The target was 5-formyltetrahydrofolate cyclo-ligase from Gammaproteobacteria, or possibly one domain of it: MKHQPSCVNQPIKPNQSIESNQPIEPAYLTRASLRRALRNKRRQLTPYQQQQASQLICRHLSQQAWFINASSLAIYMAADGEVDPIKLAVMAHNRGKEVYLPVLHPVHRNYLLFVRFTPQTPLEKNRFGILEPRLKGYGLKRHNHCTTQRLDLILMPLVGFDSQGGRLGMGGGFYDRTLALKPAEFNRPKLVGLAHECQKVEHLPLEAWDIPLAGIITPAKVYLA

The starting design was an 87-residue minibinder with three helices: MIKKYKEFFKKIDASEEDQKELLEFLLLHLKILKGDTEYNIKEIIKKIKNDKNLSKKELKFDIKRLEFNIDLFKDVSEHIKDLKEML

Backbone model:
Amino acid sequence: MKHQPSCVNQPIKPNQSIESNQPIEPAYLTRASLRRALRNKRRQLTPYQQQQASQLICRHLSQQAWFINASSLAIYMAADGEVDPIKLAVMAHNRGKEVYLPVLHPVHRNYLLFVRFTPQTPLEKNRFGILEPRLKGYGLKRHNHCTTQRLDLILMPLVGFDSQGGRLGMGGGFYDRTLALKPAEFNRPKLVGLAHECQKVEHLPLEAWDIPLAGIITPAKVYLA
Amino acid sequence: MIKKYKEFFKKIDASEEDQKELLEFLLLHLKILKGDTEYNIKEIIKKIKNDKNLSKKELKFDIKRLEFNIDLFKDVSEHIKDLKEML
């Protein structure tokens, strides 16, 4: 129940008349309200649009040197209208890359573990209804999990982004806590967001602890930070 | 955290071997994360002390980053202590 719409205390700018029927500019929205609006836009995409998005993003990513040269990567299981990276995972696996999925830490809230994902990986639903690799009998085995430093690339879901490289995550801080905010020169794994173009905003209010991304890929284009 | 780990292992009926493997993996992960937060703290402090062109806005941003890393370092250090006690 606790929802903090004011976790980002951005002042409302008095620009064009507020009395008009025009919507408030995205730069004036709280992070919580902006997150809600963008998730609603994403949920309106049709299955066909989601299919096309997945194909185009796979094509864009396959052309990037940092994907081509990566030996290990993490993806995610799509939920709530997120870009579905499963076709990308299949392509990566077929090219001999190790693919990992995030798993909720069983004890420490807001942390993730990374567990090997193959066609044979047993999956189960977590507390949020999202499929993840099973820990008992699989993910607990040493050869089926990976530290973040051994990943070359992490493909991350996001809720919003701007053209300047700003991003808005889910609000739980899972990736931020798991992946300590490193300077760019210690930027392994490479962090790339996957998003629909409708998740783009003009200006995104950022916080000092937001994890930096190397880029964002949409069906329309590759945005480099 | 020790009690929560024991409850988790009991819930999934984890073998002694599986318990040890997970705890050792988590300890390795936390030591890495601790080192990363230590590195970040040192670099942020160095930037604040040495960058003559640091604006007031940039300073506020860097102090918030420092606070986040210090809090994370403390959290991770406490977690490491618990895992070492269990092993």

The site was made largely of loops, with short stretches of strand and helix. The binder's first helix lay against the target's His105 to His108. Its second ran from the target's Leu140, past Leu113 and Thr147, to Lys182, and its third reached the target's Tyr111, Ala208 and Trp209. All structures and effects on binding here are a prediction model's presumably reasonable guesses, and none was measured.

The first round paired K57E with H79F, and was predicted to be helpful. Binder position 57 had no stable contact with the target as either lysine or glutamate. At 79, histidine had rested on the target's His108, while phenylalanine touched both His108 and Tyr111. A nonpolar ring plausibly suited that aromatic patch, though neither edit was tested alone. Both went forward into the current lead.

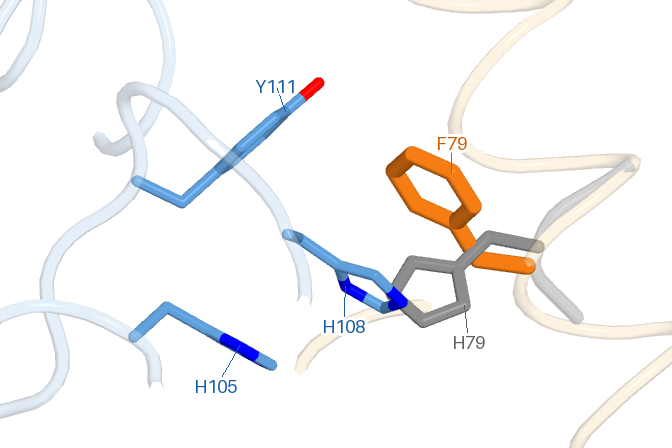
H79F beside the target's His105, His108 and Tyr111, with the old side chain gray, the new one orange and target residues blue. Each close-up shows one of several predicted models, with close polar atoms joined by dashes; the text follows the consensus of the predictions, so the two can differ.

Round two made L26W, in the second helix, and the design was predicted to bind far more tightly. Leucine had touched the target's His105 and Leu113. Tryptophan kept these, reached His108 and Tyr111 as well, and hydrogen-bonded to His108. Its broad ring system carries an NH donor, which probably suited a surface mixing greasy side chains with polar rings. Trp26 joined the current lead.

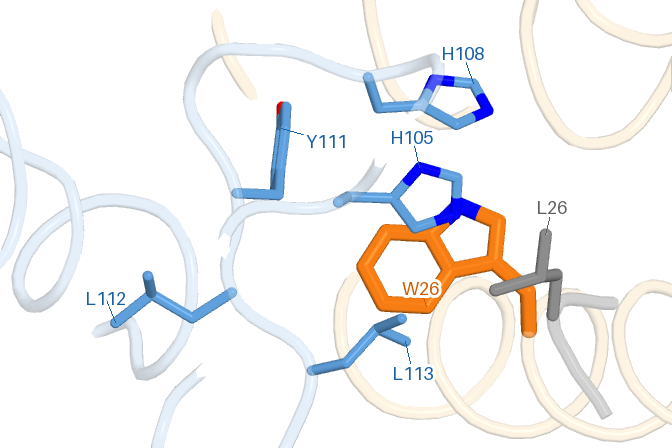
L26W among the target's His105, His108, Tyr111 and Leu113.

In round three, Y5A and D36Q together were predicted to be harmless. The binder's Tyr5 had hydrogen-bonded to the target's His105 and His108 and lain against Val107, and alanine retained only Val107. Position 36 merely grazed the target before and after. New contacts, such as binder Ala14 on target Leu140, may have compensated, but with no net gain the current lead stood.

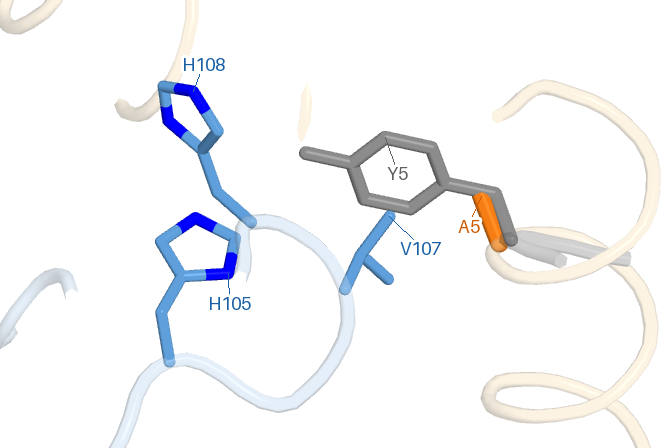
Y5A next to the target's His105, Val107 and His108.

Round four brought E57G, with no real change in predicted binding. The binder's Glu57 had only brushed the target's Asn21, and glycine made no lasting contact. This side chain apparently contributed little, which hinted that Phe79 had been the useful half of the first round. The edit was not kept.

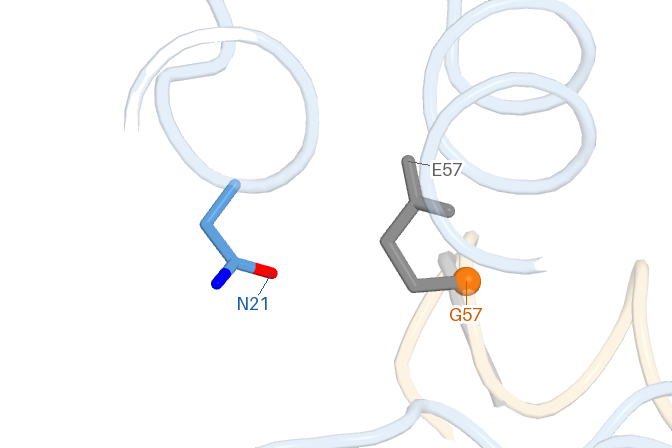
E57G near the target's Asn21.

K64N, in round five, was predicted to be neutral. Lysine and asparagine alike just skimmed the target's Ala208 from the third helix, so the binder's positive charge there seemed dispensable. The current lead stayed as it was.

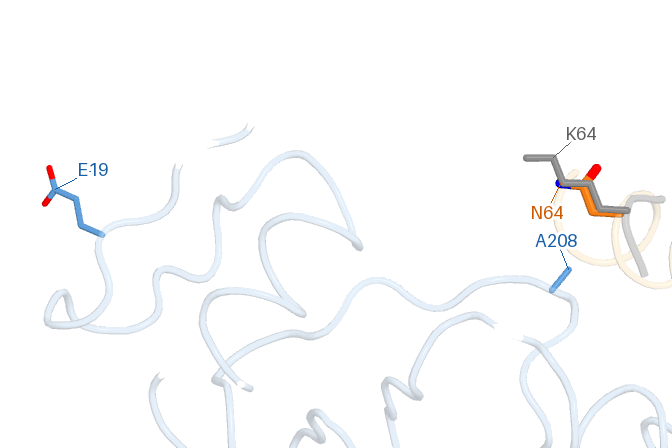
K64N with the target's Glu19 and Ala208.

Round six combined F9Y and K64R, and the pair was predicted to be very harmful. Neither ring at binder position 9 had a steady hold on the target, and Arg64 only grazed the target's Glu207 and Ala208. Some packing disappeared elsewhere, including binder Phe68 on target Asp176. The edited residues' own contacts did not explain so large a drop, and both edits were discarded.

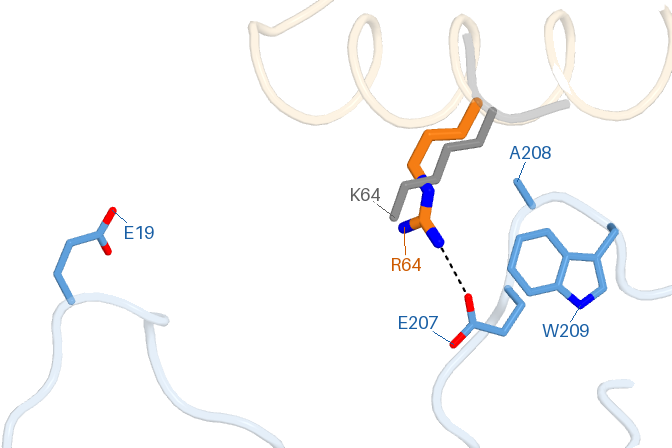
K64R with the target's Glu19, Glu207, Ala208 and Trp209.

With Y5F, in round seven, the design was predicted to bind more weakly. Phenylalanine still lay against the target's His105, Val107 and His108, but without a hydroxyl it lost the hydrogen bonds to both histidines. Those bonds probably helped, yet alanine had also lacked them, at no net cost alongside D36Q, so they could not be the whole story. Tyr5 stayed.

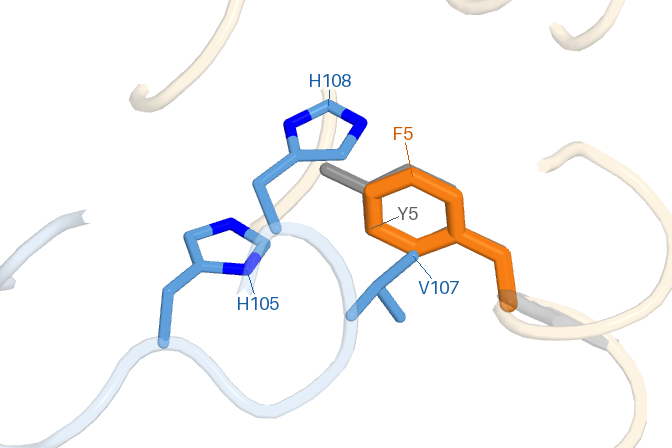
Y5F against the target's His105, Val107 and His108.

Round eight tried W26F, which was predicted to be harmful. Where tryptophan had spanned the target's His105, His108, Tyr111 and Leu113, phenylalanine touched only Leu113 and could offer no hydrogen bond. An aromatic ring alone was apparently not enough, and the edit was dropped.

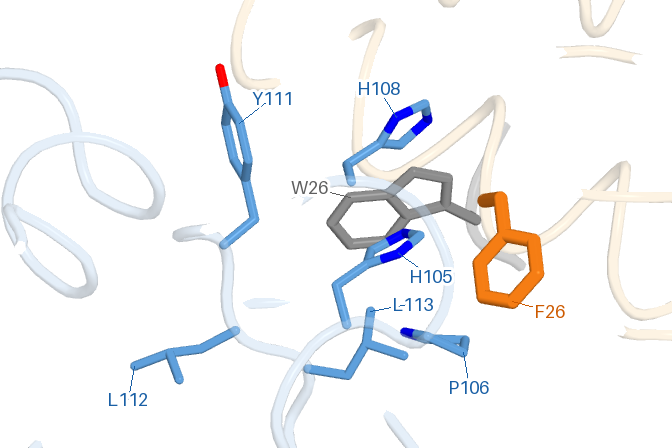
W26F among the target's His105, His108, Tyr111 and Leu113.

For W26H, in round nine, the prediction was weaker binding. Histidine packed against and hydrogen-bonded to the target's His105 and His108, but fell short of Tyr111 and Leu113. Phenylalanine and histidine had each reproduced part of tryptophan's role, suggesting that the position needed both nonpolar reach and a polar ring nitrogen. The current lead kept Trp26.

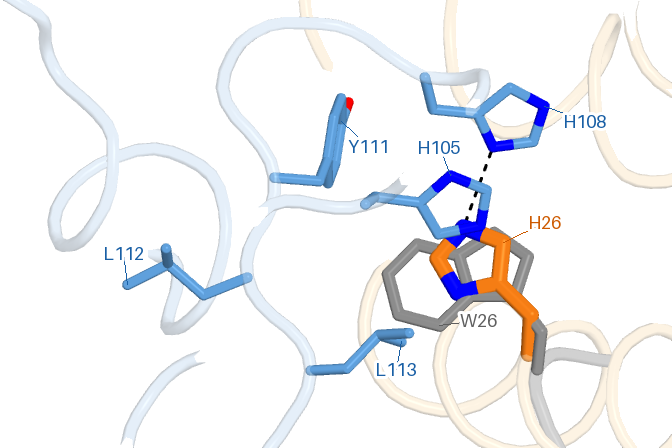
W26H among the target's His105, His108, Tyr111 and Leu113.

Round ten introduced L28E, and the design was predicted to bind more tightly. Leucine had hardly touched the target's Thr147. Glutamate packed against it and formed salt bridges with the target's Arg142 and Arg150, while the binder's neighboring His29 gained a hydrogen bond to the backbone of target Thr178. The likely benefit was that an underused greasy side chain had given way to one complementing the local positive charge. Glu28 became part of the current lead.

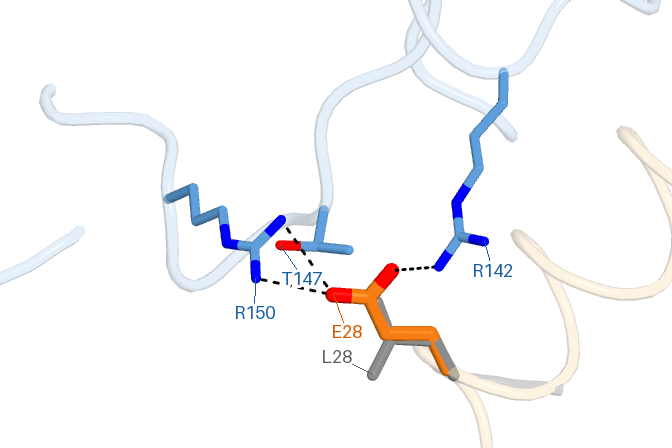
L28E facing the target's Arg142, Thr147 and Arg150.

In round eleven, Y5L was predicted to weaken binding greatly. Leucine held on to the target's Val107 but lost all of tyrosine's packing and hydrogen bonding with His105 and His108. Alanine had lost the same contacts without such a penalty, although with a second edit and in an earlier lead. Contacts alone therefore did not explain the ordering of the substitutions. The edit was set aside.

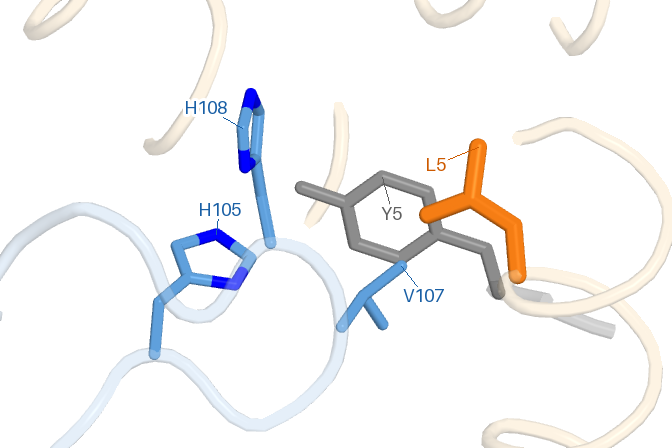
Y5L next to the target's His105, Val107 and His108.

Round twelve joined E24P with E28D, a combination predicted to be severely harmful. The binder's Glu24 had formed a salt bridge with the target's Arg142, and Glu28 with Arg142 and Arg150. The variant could not be placed reliably on the target, so no new contacts could be read. Proline tends to disrupt a helix, and aspartate has less reach than glutamate; either or both might have been responsible. Neither was kept.

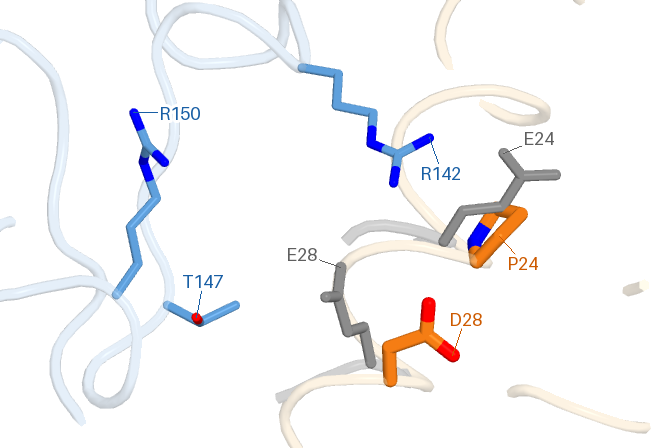
E24P and E28D with the target's Arg142, Thr147 and Arg150.

D75S, in round thirteen, lowered the predicted binding strength. Aspartate and serine both made only glancing contact with the target's Tyr111. The binder's Trp26 did lose a hydrogen bond that it made to target His105 in the current lead, so the effect may have been indirect. Asp75 remained.

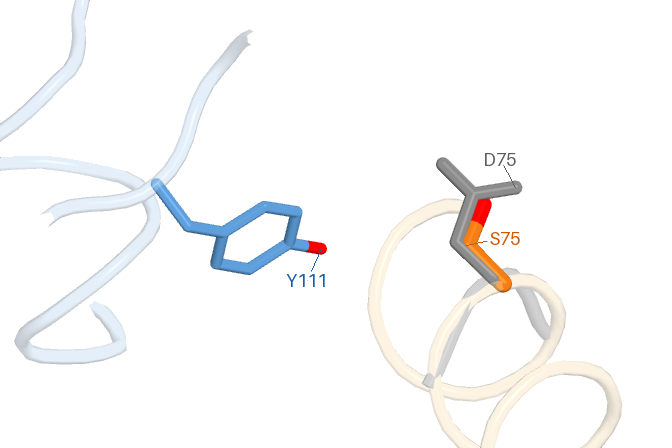
D75S beside the target's Tyr111.

Round fourteen made F9E, and the predicted harm was large. The binder's Phe9 had no persistent contact with the target, yet with glutamate there the complex had no dependable predicted arrangement. Phe9 may have supported the binder's own fold, where a charge would be poorly tolerated. That would also fit the setback with the more polar tyrosine in round six, though that edit had not come alone. Phe9 was retained.

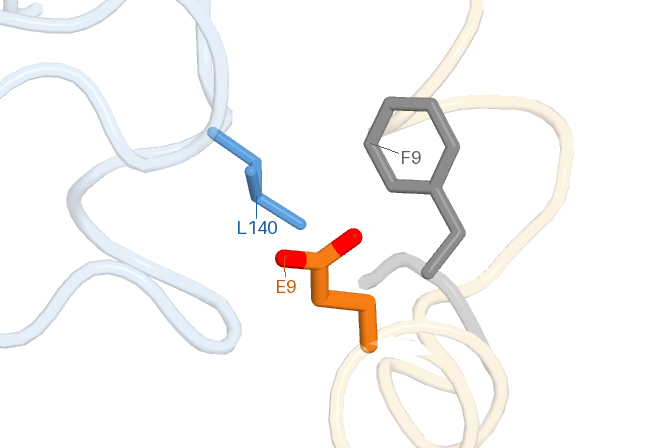
F9E near the target's Leu140, with the variant laid onto the earlier design's pose.

In round fifteen, D18T and I32V together were predicted to be harmful. Threonine at binder position 18 still touched the target's Leu140 but gave up aspartate's salt bridge with Lys141. Valine at 32 met the target's Gln149, as isoleucine had. The lost charge pair was the more visible suspect, but the edits were not separated, and both were dropped.

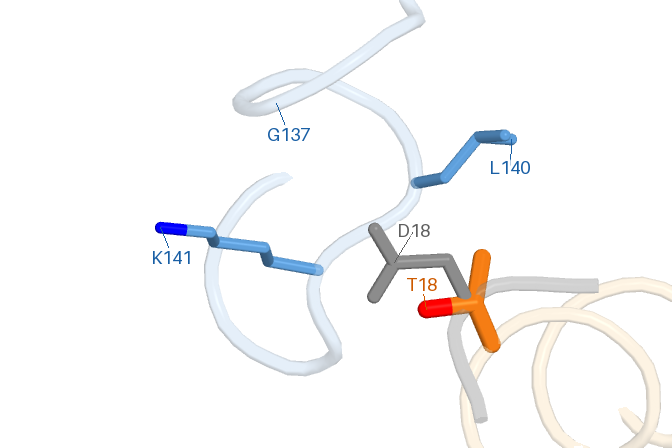
D18T with the target's Gly137, Leu140 and Lys141.

Y39R came in round sixteen and was predicted to be harmless. The binder's Tyr39 had lightly touched the target's Glu185. Arginine brushed Phe186 instead and formed no salt bridge with that glutamate, so a nearby opposite charge brought no evident benefit. The current lead was unchanged.

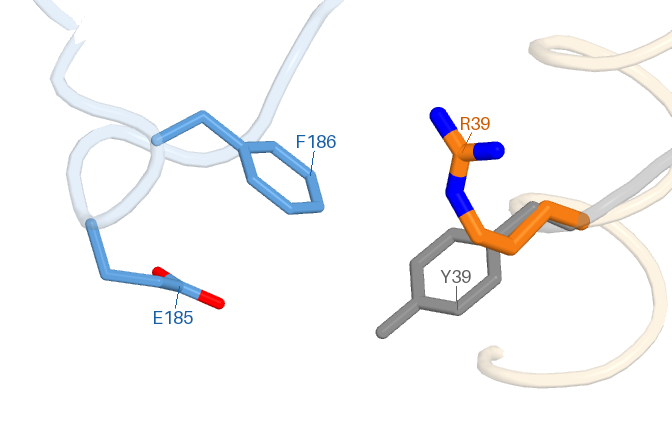
Y39R near the target's Glu185 and Phe186.

Round seventeen paired L22F with F61L, leaving predicted binding about the same. At binder position 22, phenylalanine added the target's His105 and Pro106 to leucine's contacts with Leu113 and Leu140. At 61, leucine kept the target's Ala208 but lost Glu207, and the salt bridge from binder Glu24 to target Arg142 also disappeared. Gains and losses may have cancelled, and neither edit was carried forward.

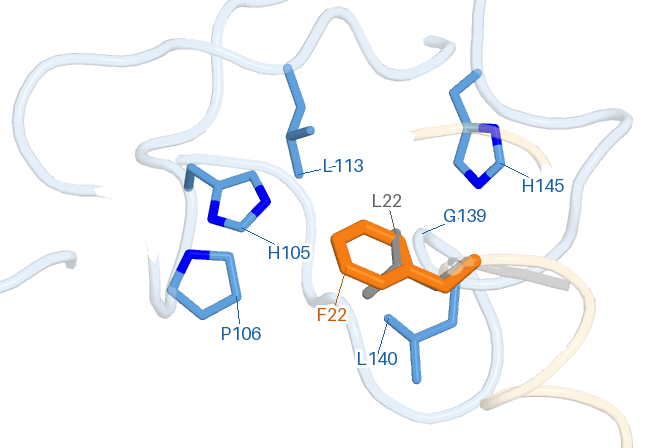
L22F among the target's His105, Pro106, Leu113 and Leu140.

With F8Y and L72F, in round eighteen, the design was predicted to bind much more weakly. The binder's Phe8 had lain on the target's Pro106 and Leu135, and tyrosine kept only Pro106. Phe72 added the target's Leu181 to leucine's contact with Tyr111. Elsewhere, binder Glu24 lost its salt bridge, and binder Glu43 came near the like-charged target Glu185. An ill-suited hydroxyl or extra bulk might have shifted the fit, but the blame could not be divided. The pair was discarded.

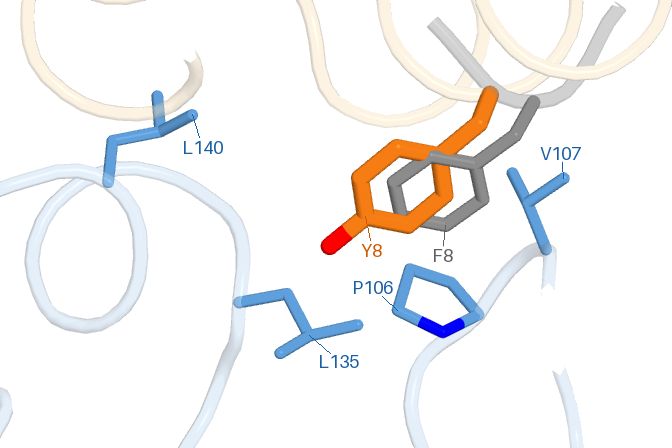
F8Y with the target's Pro106, Val107, Leu135 and Leu140.

The best design overall was thus the lead from round ten, carrying L26W, L28E, K57E and H79F. Its interface was modelled with confidence, and it was predicted to bind far more tightly than the starting design.

Its sequence was: MIKKYKEFFKKIDASEEDQKELLEFWLEHLKILKGDTEYNIKEIIKKIKNDKNLSKEELKFDIKRLEFNIDLFKDVSEFIKDLKEML

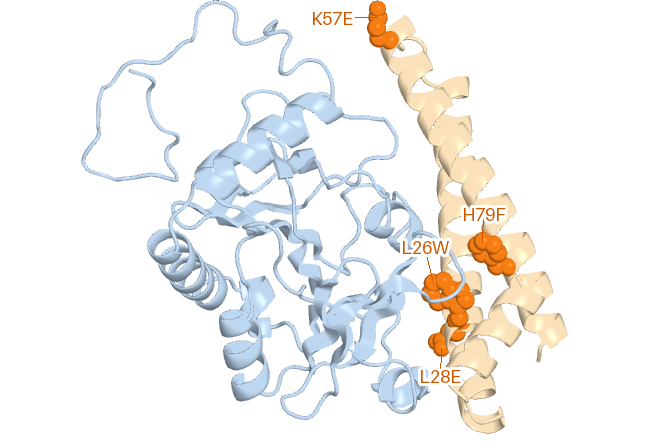
The whole final complex, with the target pale blue, the binder pale orange and side chains that differ from the start as orange spheres.

What the predictions favored most was thorough coverage of the target's His105, His108, Tyr111 and Leu113. Binder position 26 did best with tryptophan, which offered both breadth and a hydrogen-bond donor. Tyrosine at 5 bonded to the histidines and outdid phenylalanine and leucine, although the alanine result left its necessity uncertain. Phenylalanine at 79 probably helped from the third helix.

Along the target's basic stretch, the predictions favored acids on the binder: glutamate at 28 for Arg142 and Arg150 and, on the evidence of paired edits only, Glu24 for Arg142 and Asp18 for Lys141. Nonpolar binder residues at 8, 22, 25 and 72 supplied the surrounding packing, while positions 39 and 57 accepted change, as did 64 with asparagine.

The predictions argued against smaller rings at binder position 26, against putting proline at 24 together with a shorter acid at 28, and against combining tyrosine at 8 with phenylalanine at 72. They also favored leaving the binder's Phe9 and Asp75 alone, since replacing either was costly even though neither had much direct contact with the target.